# Substitutions in a nanobody against a WYL domain-containing protein

A glutamate in a loop marks this site on the target, a WYL domain-containing protein from the Bacillus cereus group. The starting nanobody (VHH) meets this acidic residue with its CDR1 loop, while CDR3 lies along a nearby target strand.

Target sequence: TFNVESIALENKFKHVLPDNASKNISIMERTLSFEVTNHSNFSPFLKEILQGIFAERVYHLTYLKKGEEKALVAQFIRIESKFGQWYAKIFNFETNNVQIIRCDKILSIVETSNINPKNLEELLSYLTTFHRKPDAINFSVIVNQKGKDIFDKENYPSMRMQKENENYIITGYFNKQEFDFISNYFLNFGETIISIQPVMLKELIYNKVLSIKKHLTSLR

Starting nanobody sequence: QVQLVESGGGSVQAGGSLRLSCAASGQTLEAYTIGWFRQAPGKEREGVAALRWYNGKTYYADSVKGRFTVSLDNAKNTVYLQMNSLKPEDTALYYCAATNYAKVSVGDIGKYDYWGQGTQVTVSA

A model of the two together, with the target as the first chain:
């Protein structure tokens, strides 16, 4: 069961999401579905982080990374709930890139006025521009009209669609830590897919199909 | 990205004083700890002192405690090492360095990613 604080925060988060209603509902449903245990995994800073996003505050923060305390200066952009954990996407002023931190790994945050803050619209634009890592993998997937309908209902800033003759081409990129995400995403397209590049992406999807088939075969 | 430039080195007789400066440039300096290190001829580089930028907390090696003081001038983005009661064994090439590790001891040389070029301090008997 969820505690009252967690439910209240999820409702406020739903209010902040973009006007893509189909995407917002899907995200909230997945988040709600994955919180099957009543863990006290809230960072004590979650309320301050949410306030800081809308107030466009810059923070000096310390956090735990692989057992070591590290420091950085950042603005918070977005809070996400996945698998019973809260994650914050931040703009790191040292790297000028977006990175993700588990909220329960944050040890301290202190507002600073030493750096001019960025407005929220600019920060949201960095989610698409600075999300790409140097070793990101480009992809190209051709789909039919039904695939276009699926893409129109759910797509991400790393992706674009263009008409390709009588079909549609989806191009974009994914980082290596996003293999599970991207393969699940295209698995949902099913038989609407006409072609997939690179071959490695096709293999990721294929392996998920095999795993599901094996599992279903073992059920009574 | 942090860049560091040391200055203020020179020659002085034992018992004298020198003040070294570490001019830092970078957008997020308050995330860093600035350390002072020294390397005498034929010896390994060793930690001398450190200052955590955002809260001003300082740390010293036992060999310099009470004689050396590290301080910060935020307006000039400069960390100073005031060296008093200098001894011939303080003769070394002095470096400043920066780390974004929040907990460091004076001797944690491997955690420092950014280094200056060094400034020579010579203490004659």
């Amino acid at each position: 069961t969820f505690n009252v604080e967690s439910i209240a925060l999820e409702n406020k988060f739903k209010h902040v999401l973009p006007d893509n209603a189909s995407k917002n509902i899907s995200i909230m449903e997945r988040t709600l579905s994955f919180e099957v245990t009543n863990h006290s995994n809230f960072s004590p800073f979650l309320k301050e982080i949410l306030q800081g996003i809308f107030a466009e505050r810059v923070y000096h923060l310390t956090y735990l990374k692989k057992g070591e305390e590290k420091a950085l200066v950042a603005q918070f952009i977005r809070i996400e709930s996945k698998f019973g954990q809260w994650y914050a996407k931040i703009f790191n002023f040292e790297t000028n890139n977006v990175q993700i931190i588990r909220c329960d790994k944050i040890l301290s945050i202190v507002e600073t006025s030493n750096i001019n803050p960025k407005n929220l619209e600019e920060l949201l634009s960095y989610l698409t521009t600075f999300h790409r890592k140097p070793d990101a993998i480009n992809f190209s997937v051709i789909v039919n009209q039904k695939g276009k309908d699926i893409f129109d209902k759910e797509n991400y800033p790393s992706m674009r669609m263009q008409k390709e003759n009588e079909n549609y081409i989806i191009t974009g990129y994914f980082n290596k830590q996003e293999f599970d995400f991207i393969s699940n995403y295209f698995l949902n397209f099913g038989e609407t897919i006409i072609s997939i590049q690179p071959v490695m992406l096709k293999e990721l999807i294929y392996n998920k199909v095999l795993s599901i088939k094996k599992h279903l075969t073992s059920l009574r | 990205q942090v860049q560091l430039v040391e200055s203020g080195g020179g020659s002085v007789q034992a018992g004298g004083s020198l003040r070294l400066s570490c001019a830092a440039s970078g957008q997020t300096l308050e995330a860093y700890t600035i350390g002072w290190f020294r390397q005498a001829p034929g010896k390994e580089r060793e930690g001398v002192a450190a200052l955590r930028w955002y809260n001003g907390k300082t740390y010293y090696a036992d060999s310099v405690k009470g004689r050396f003081t590290v301080s910060l001038d935020n307006a000039k983005n400069t960390v100073y090492l005031q060296m008093n009661s200098l001894k011939p064994e303080d003769t070394a090439l002095y470096y400043c360095a920066a780390t974004n590790y929040a907990k460091v001891s004076v001797g944690d040389i491997g955690k420092y990613d950014y280094w200056g070029q060094g400034t020579q301090v010579t203490v004659s008997a």

All structures and binding effects described here are model predictions, not experimental results. Numbering is sequential along each chain and follows no antibody scheme.

In the starting complex, the binder's Thr28 and Tyr32 hydrogen-bond to that glutamate, Glu94. The binder's Asn100 and Ala102 pair backbone to backbone with Ala71 and Glu69 of the target strand. Each candidate is made from the current lead and compared with it, beginning with the starting design.

## N100Q and K111E

Together, N100Q and K111E in CDR3 are predicted to weaken binding. In the current lead, Asn100 hydrogen-bonds to the target's Lys70 in addition to its backbone pairing, and Lys111 forms a salt bridge with the target's Glu68.

The candidate cannot be placed reliably on the target, so its contacts are unknown. Glutamine moves the amide farther from the backbone, and glutamate at 111 would face a like charge. Either could be responsible, and neither substitution is kept.

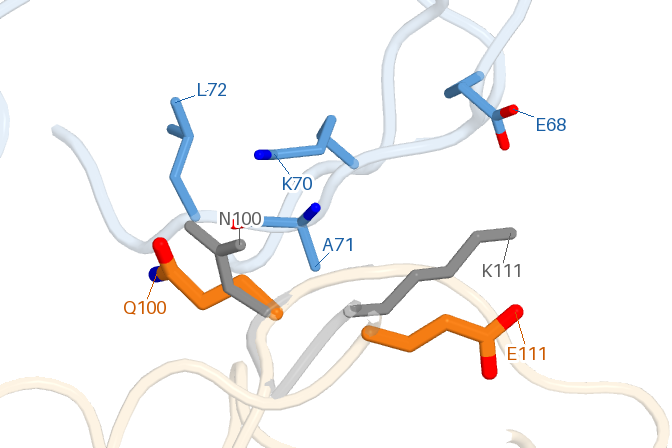
N100Q and K111E overlaid on the earlier design's pose, with old side chains in gray, new ones in orange and target residues Glu68, Lys70, Ala71 and Leu72 in blue. These views use one predicted model apiece and draw its polar contacts as dashes; the description keeps to bonds found in a majority of the models.

## T28N and Y101R

Weaker binding is predicted for T28N in CDR1 combined with Y101R in CDR3. The binder's Thr28 rests against the target's Val73, Phe93 and Glu94, while its Tyr101 lies against the target's Glu68 and Lys70.

No dependable pose emerges for the new residues. Asparagine may be too polar for the valine and phenylalanine, and arginine trades an aromatic ring for a positive charge near Lys70. The effects cannot be separated, and the starting design remains the current lead.

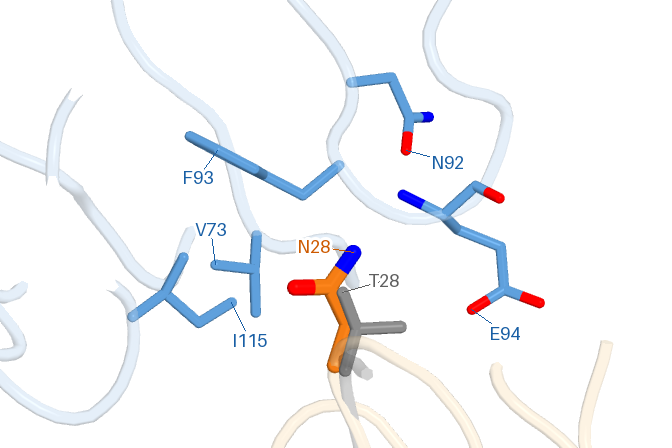
T28N overlaid on the earlier design's pose, near target residues Val73, Phe93 and Glu94.

## Y101L and G107S

The candidate carrying Y101L and G107S, both in CDR3, is predicted to bind more weakly. Its position on the target is uncertain. The binder's Gly107 has no steady target contact to lose, which suggests that leucine may replace the tyrosine ring poorly against the target's Glu68 and Lys70. However, glycine permits backbone shapes that serine disfavors, so the loop itself could also be affected. Both substitutions are dropped.

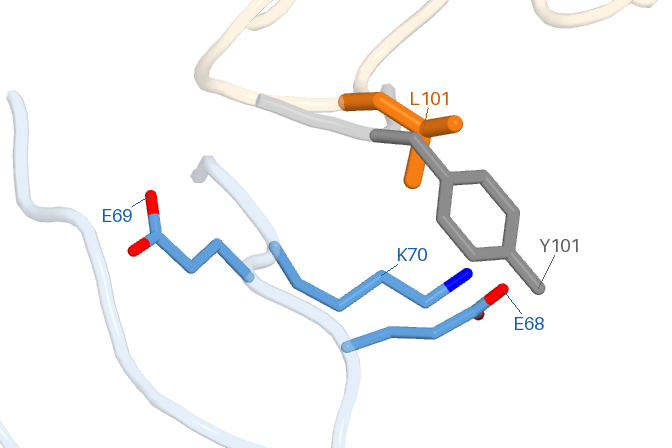
Y101L beside target residues Glu68, Glu69 and Lys70.

## A31Y

On its own, A31Y in CDR1 is predicted to weaken binding. The binder's Ala31 fits against Ala71 and Leu72 of the target strand. The tyrosine variant has no well-defined pose, but a plausible explanation is that a space suited to a methyl group cannot take a phenol ring. Alanine stays.

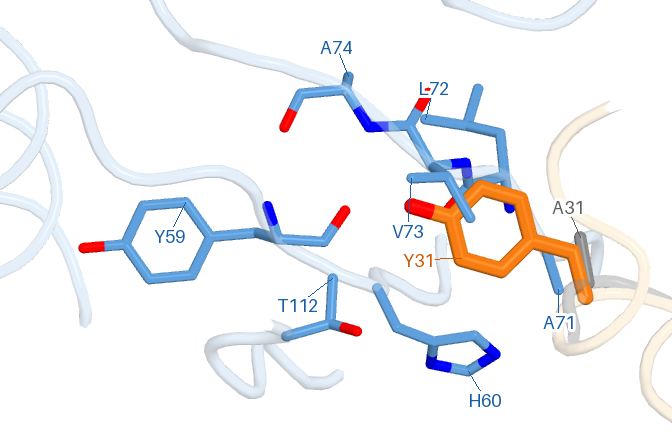
A31Y overlaid on the earlier design's pose, among target residues including His60, Ala71, Leu72 and Val73.

## Y54W

Predicted binding weakens with Y54W in CDR2. The binder's Tyr54 leans on the target's His60, whereas the tryptophan candidate cannot be positioned with confidence. Aromatic character alone therefore seems insufficient here, and the larger indole may be hard to accommodate beside the histidine. The current lead is unchanged.

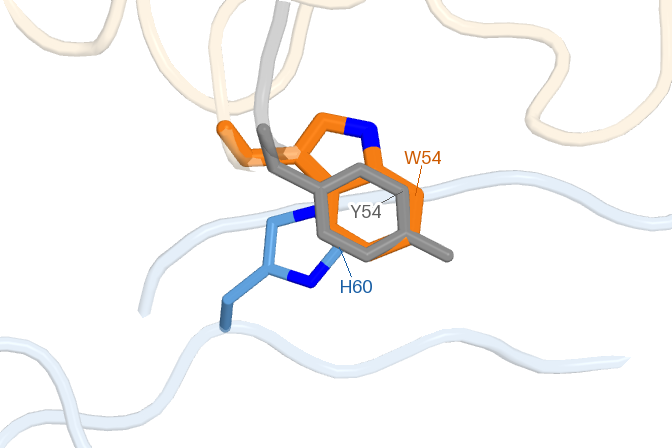
Y54W next to the target's His60.

## E30S and Y54S

Introducing serine in both CDR1 and CDR2, as E30S and Y54S, is predicted to weaken binding. The binder's Glu30 touches the target's Val73 and Thr112 and hydrogen-bonds to Thr112 and Asn114.

The modelled complex is too uncertain to show what the serines do. Serine at 30 probably falls short of those partners, and serine at 54 leaves no ring against the target's His60. Either loss could matter, and the pair is set aside.

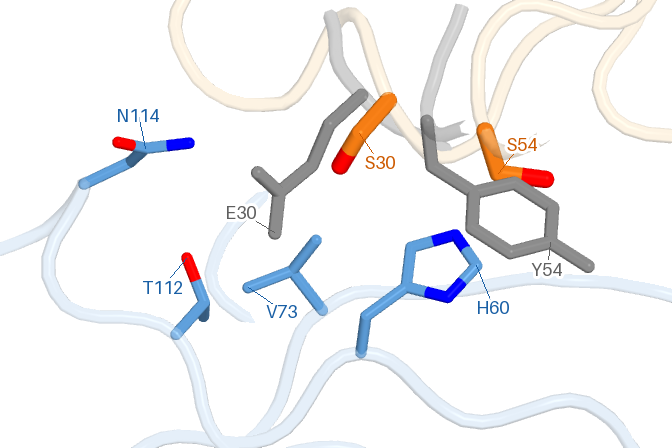
E30S and Y54S with target residues His60, Val73, Thr112 and Asn114.

## T28H and Y114W

Pairing T28H in CDR1 with Y114W in CDR3 gives weaker predicted binding. Both positions adjoin the target's Glu94, which the binder's Thr28 engages through a hydrogen bond and its Tyr114 only grazes. Larger side chains could crowd this target loop, although the candidate yields no reliable pose in which to check that inference. Neither substitution is carried forward.

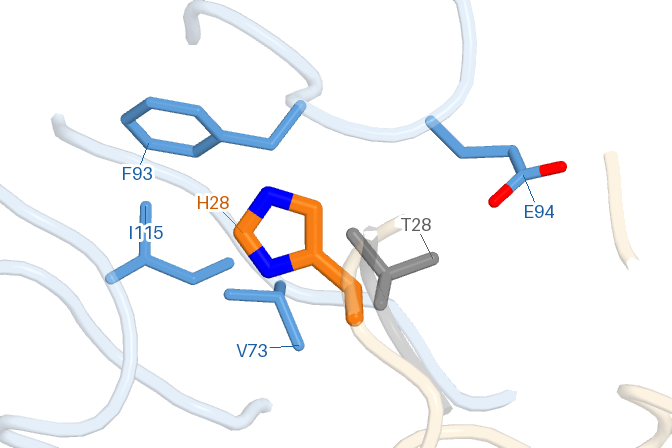
T28H overlaid on the earlier design's pose, with target residues Val73, Phe93, Glu94 and Ile115.

## Y101E and A102I

The adjacent CDR3 substitutions Y101E and A102I are predicted to weaken binding. The binder's Ala102 nestles against the target's Thr62, Glu69 and Lys70, and the arrangement after substitution is unresolved.

Glutamate at 101 removes the ring and brings a negative charge close to the target's Glu68. Isoleucine at 102 might be too bulky, but this pair cannot show whether it is harmful alone. The starting design remains the current lead.

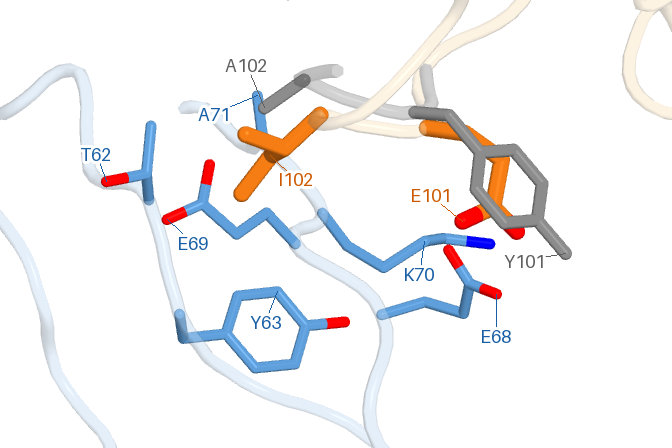
Y101E and A102I overlaid on the earlier design's pose, near target residues Thr62, Glu68, Glu69 and Lys70.

## T28A and Y54H

T28A in CDR1 and Y54H in CDR2 are together predicted to strengthen binding. The binder's Ala28 gives up the hydrogen bond to the target's Glu94 yet still sits against Val73, Phe93 and Glu94, so that bond appears dispensable. The binder's His54 retains contact with the target's His60 and also reaches Val110. Nearby, the binder's Glu30 shifts its packing from the target's Val73 to His60.

A small side chain at 28 and a compact ring at 54 may let the loops settle more comfortably, though neither substitution can be credited alone. This candidate becomes the current lead.

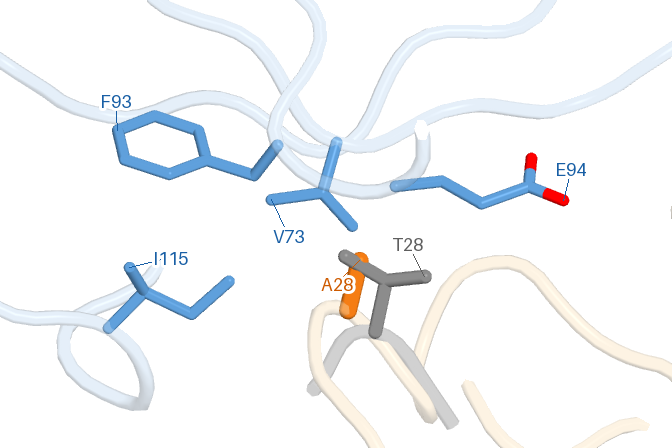
T28A with target residues Val73, Phe93, Glu94 and Ile115.

## A102V

Stronger binding is predicted for A102V in CDR3. In the current lead, Ala102 touches the target's Glu69 and Lys70 and shares a backbone hydrogen bond with Glu69. Valine preserves these interactions and extends to the target's Thr62 and Ala71. Elsewhere, the binder's Glu30 gains a backbone hydrogen bond to the target's His60, its Ala31 gains contact with the target's Ala71, and its Lys103 loses contact with the target's Glu69.

Valine adds modest nonpolar bulk and favors an extended backbone, which probably suits pairing with a strand. Isoleucine shares that preference, so the earlier result may reflect its extra size or the accompanying Y101E. A102V joins the current lead.

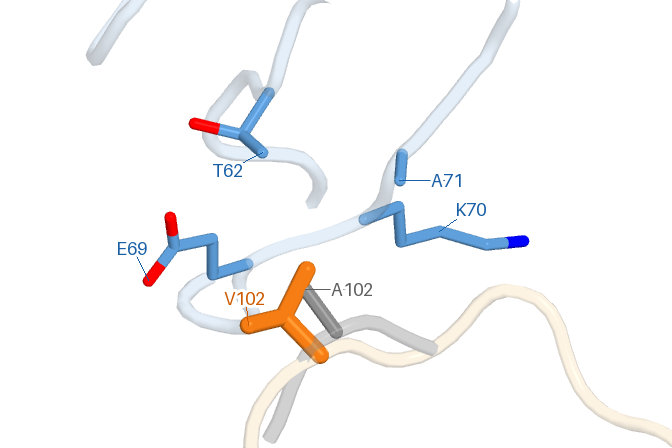
A102V with target residues Thr62, Glu69, Lys70 and Ala71.

## G110E

G110E in CDR3 leaves predicted binding about the same. Neither glycine nor glutamate makes a lasting target contact here. The backbone hydrogen bond between the binder's Glu30 and the target's His60 disappears without evident cost. The substitution is not adopted.

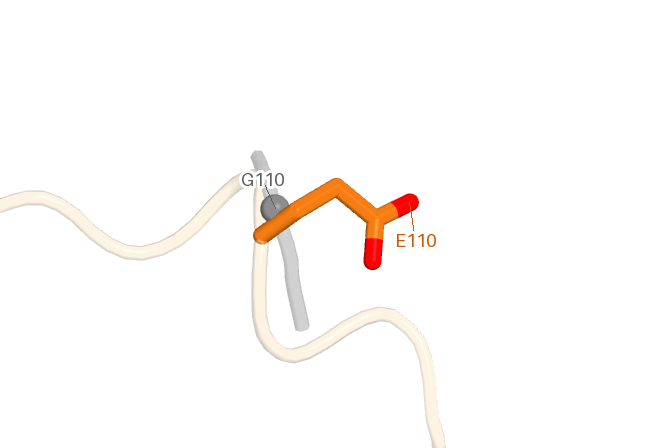
G110E, with no target residue close enough to be drawn.

## A28P and R52S

The combination of A28P in CDR1 and R52S in CDR2 is predicted to weaken binding greatly. The binder's Ala28 lies against the target's Val73, Phe93 and Glu94, while its Arg52 only brushes the target's His60. The candidate has no trustworthy placement.

The old contacts do not explain so large a loss. Proline restricts the backbone and may distort CDR1, while removing arginine could disturb the support of the binder's own loops. The current lead stands.

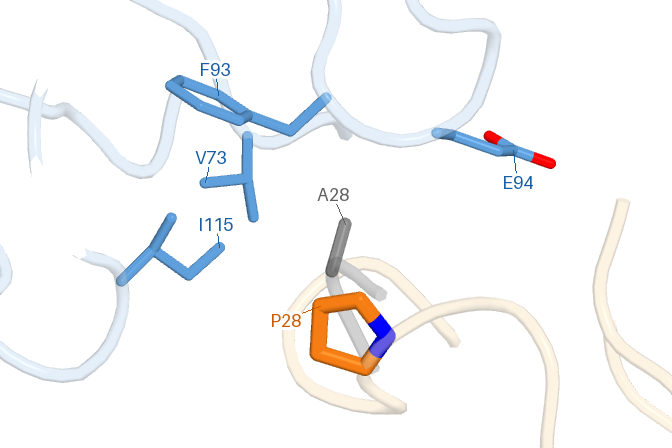
A28P with target residues Val73, Phe93, Glu94 and Ile115.

## Y32F and D113K

With Y32F in CDR1 and D113K in CDR3, binding is predicted to strengthen. The binder's Phe32 stays against the target's Glu94 but lacks the hydrogen bond that tyrosine makes. At binder position 113, an aspartate with no steady target contact becomes a lysine that forms a salt bridge with Glu94. The binder's Tyr114 also settles against Glu94, and its Asn100 gains a hydrogen bond to the backbone of the target's Ala71. The binder's Val102 no longer touches the target's Thr62.

Replacing a negative charge with a positive one beside Glu94 is a plausible source of the gain, but neither substitution is tested alone. Both enter the current lead.

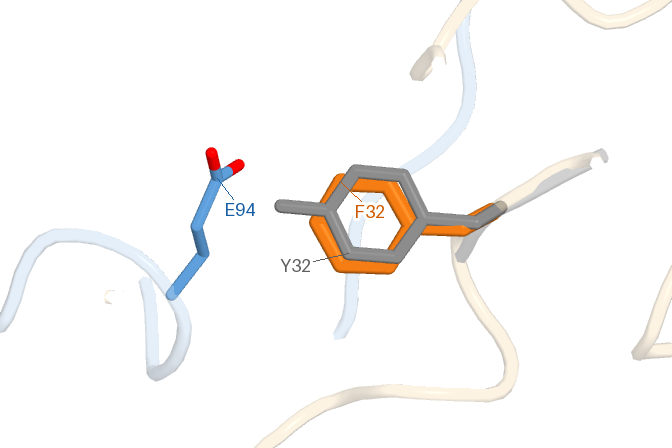
Y32F beside the target's Glu94.

## Y101W

Predicted binding is essentially unchanged by Y101W in CDR3. Tryptophan keeps tyrosine's contacts with the target's Glu68 and Lys70 and also touches Glu69. This position appears to accept either ring, with no clear benefit from the larger surface. The current lead retains Tyr101.

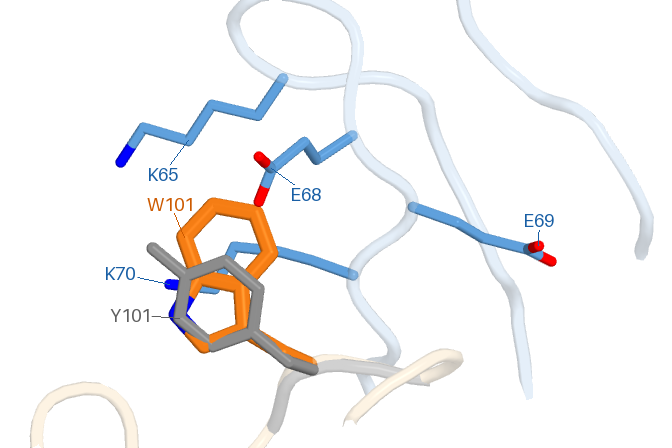
Y101W with target residues Lys65, Glu68, Glu69 and Lys70.

## The final design and the needs of the site

The best design overall carries T28A, Y32F, Y54H, A102V and D113K. It is predicted to bind far more strongly than the starting nanobody, and its interface is modelled with confidence.

Final nanobody sequence: QVQLVESGGGSVQAGGSLRLSCAASGQALEAFTIGWFRQAPGKEREGVAALRWHNGKTYYADSVKGRFTVSLDNAKNTVYLQMNSLKPEDTALYYCAATNYVKVSVGDIGKYKYWGQGTQVTVSA

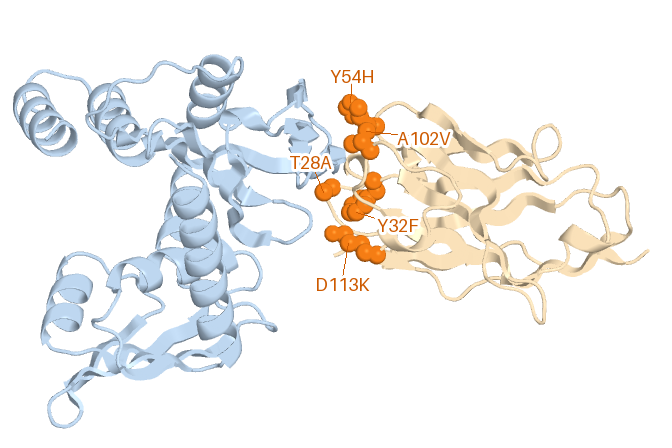
The whole final complex, with the target in pale blue, the binder in pale orange and the side chains that differ from the start as orange spheres.

The predictions favor a binder that surrounds the target's Glu94. In the final complex, the binder's Lys113 supplies the opposite charge, Asn100, Tyr114 and the backbone of Gln1 provide hydrogen bonds, and Ala28 and Phe32 add nonpolar contact.

Along the target strand from Glu68 to Ala71, they favor backbone pairing through binder positions 100 and 102, with an aromatic ring at 101, valine at 102 and Lys111 opposite the target's Glu68. Elsewhere on the binder, the favored arrangement has small side chains at 28 and 31, Glu30 reaching the target's Thr112 and Asn114, and a compact histidine at 54 against the target's His60.

Single substitutions argue most directly against tyrosine at 31 and tryptophan at 54. With less certainty, because they are tested only in pairs, the predictions also disfavor proline, asparagine or histidine at 28, serine at 30, 52 or 54, glutamine at 100, nonaromatic residues at 101 and a negative charge at 111.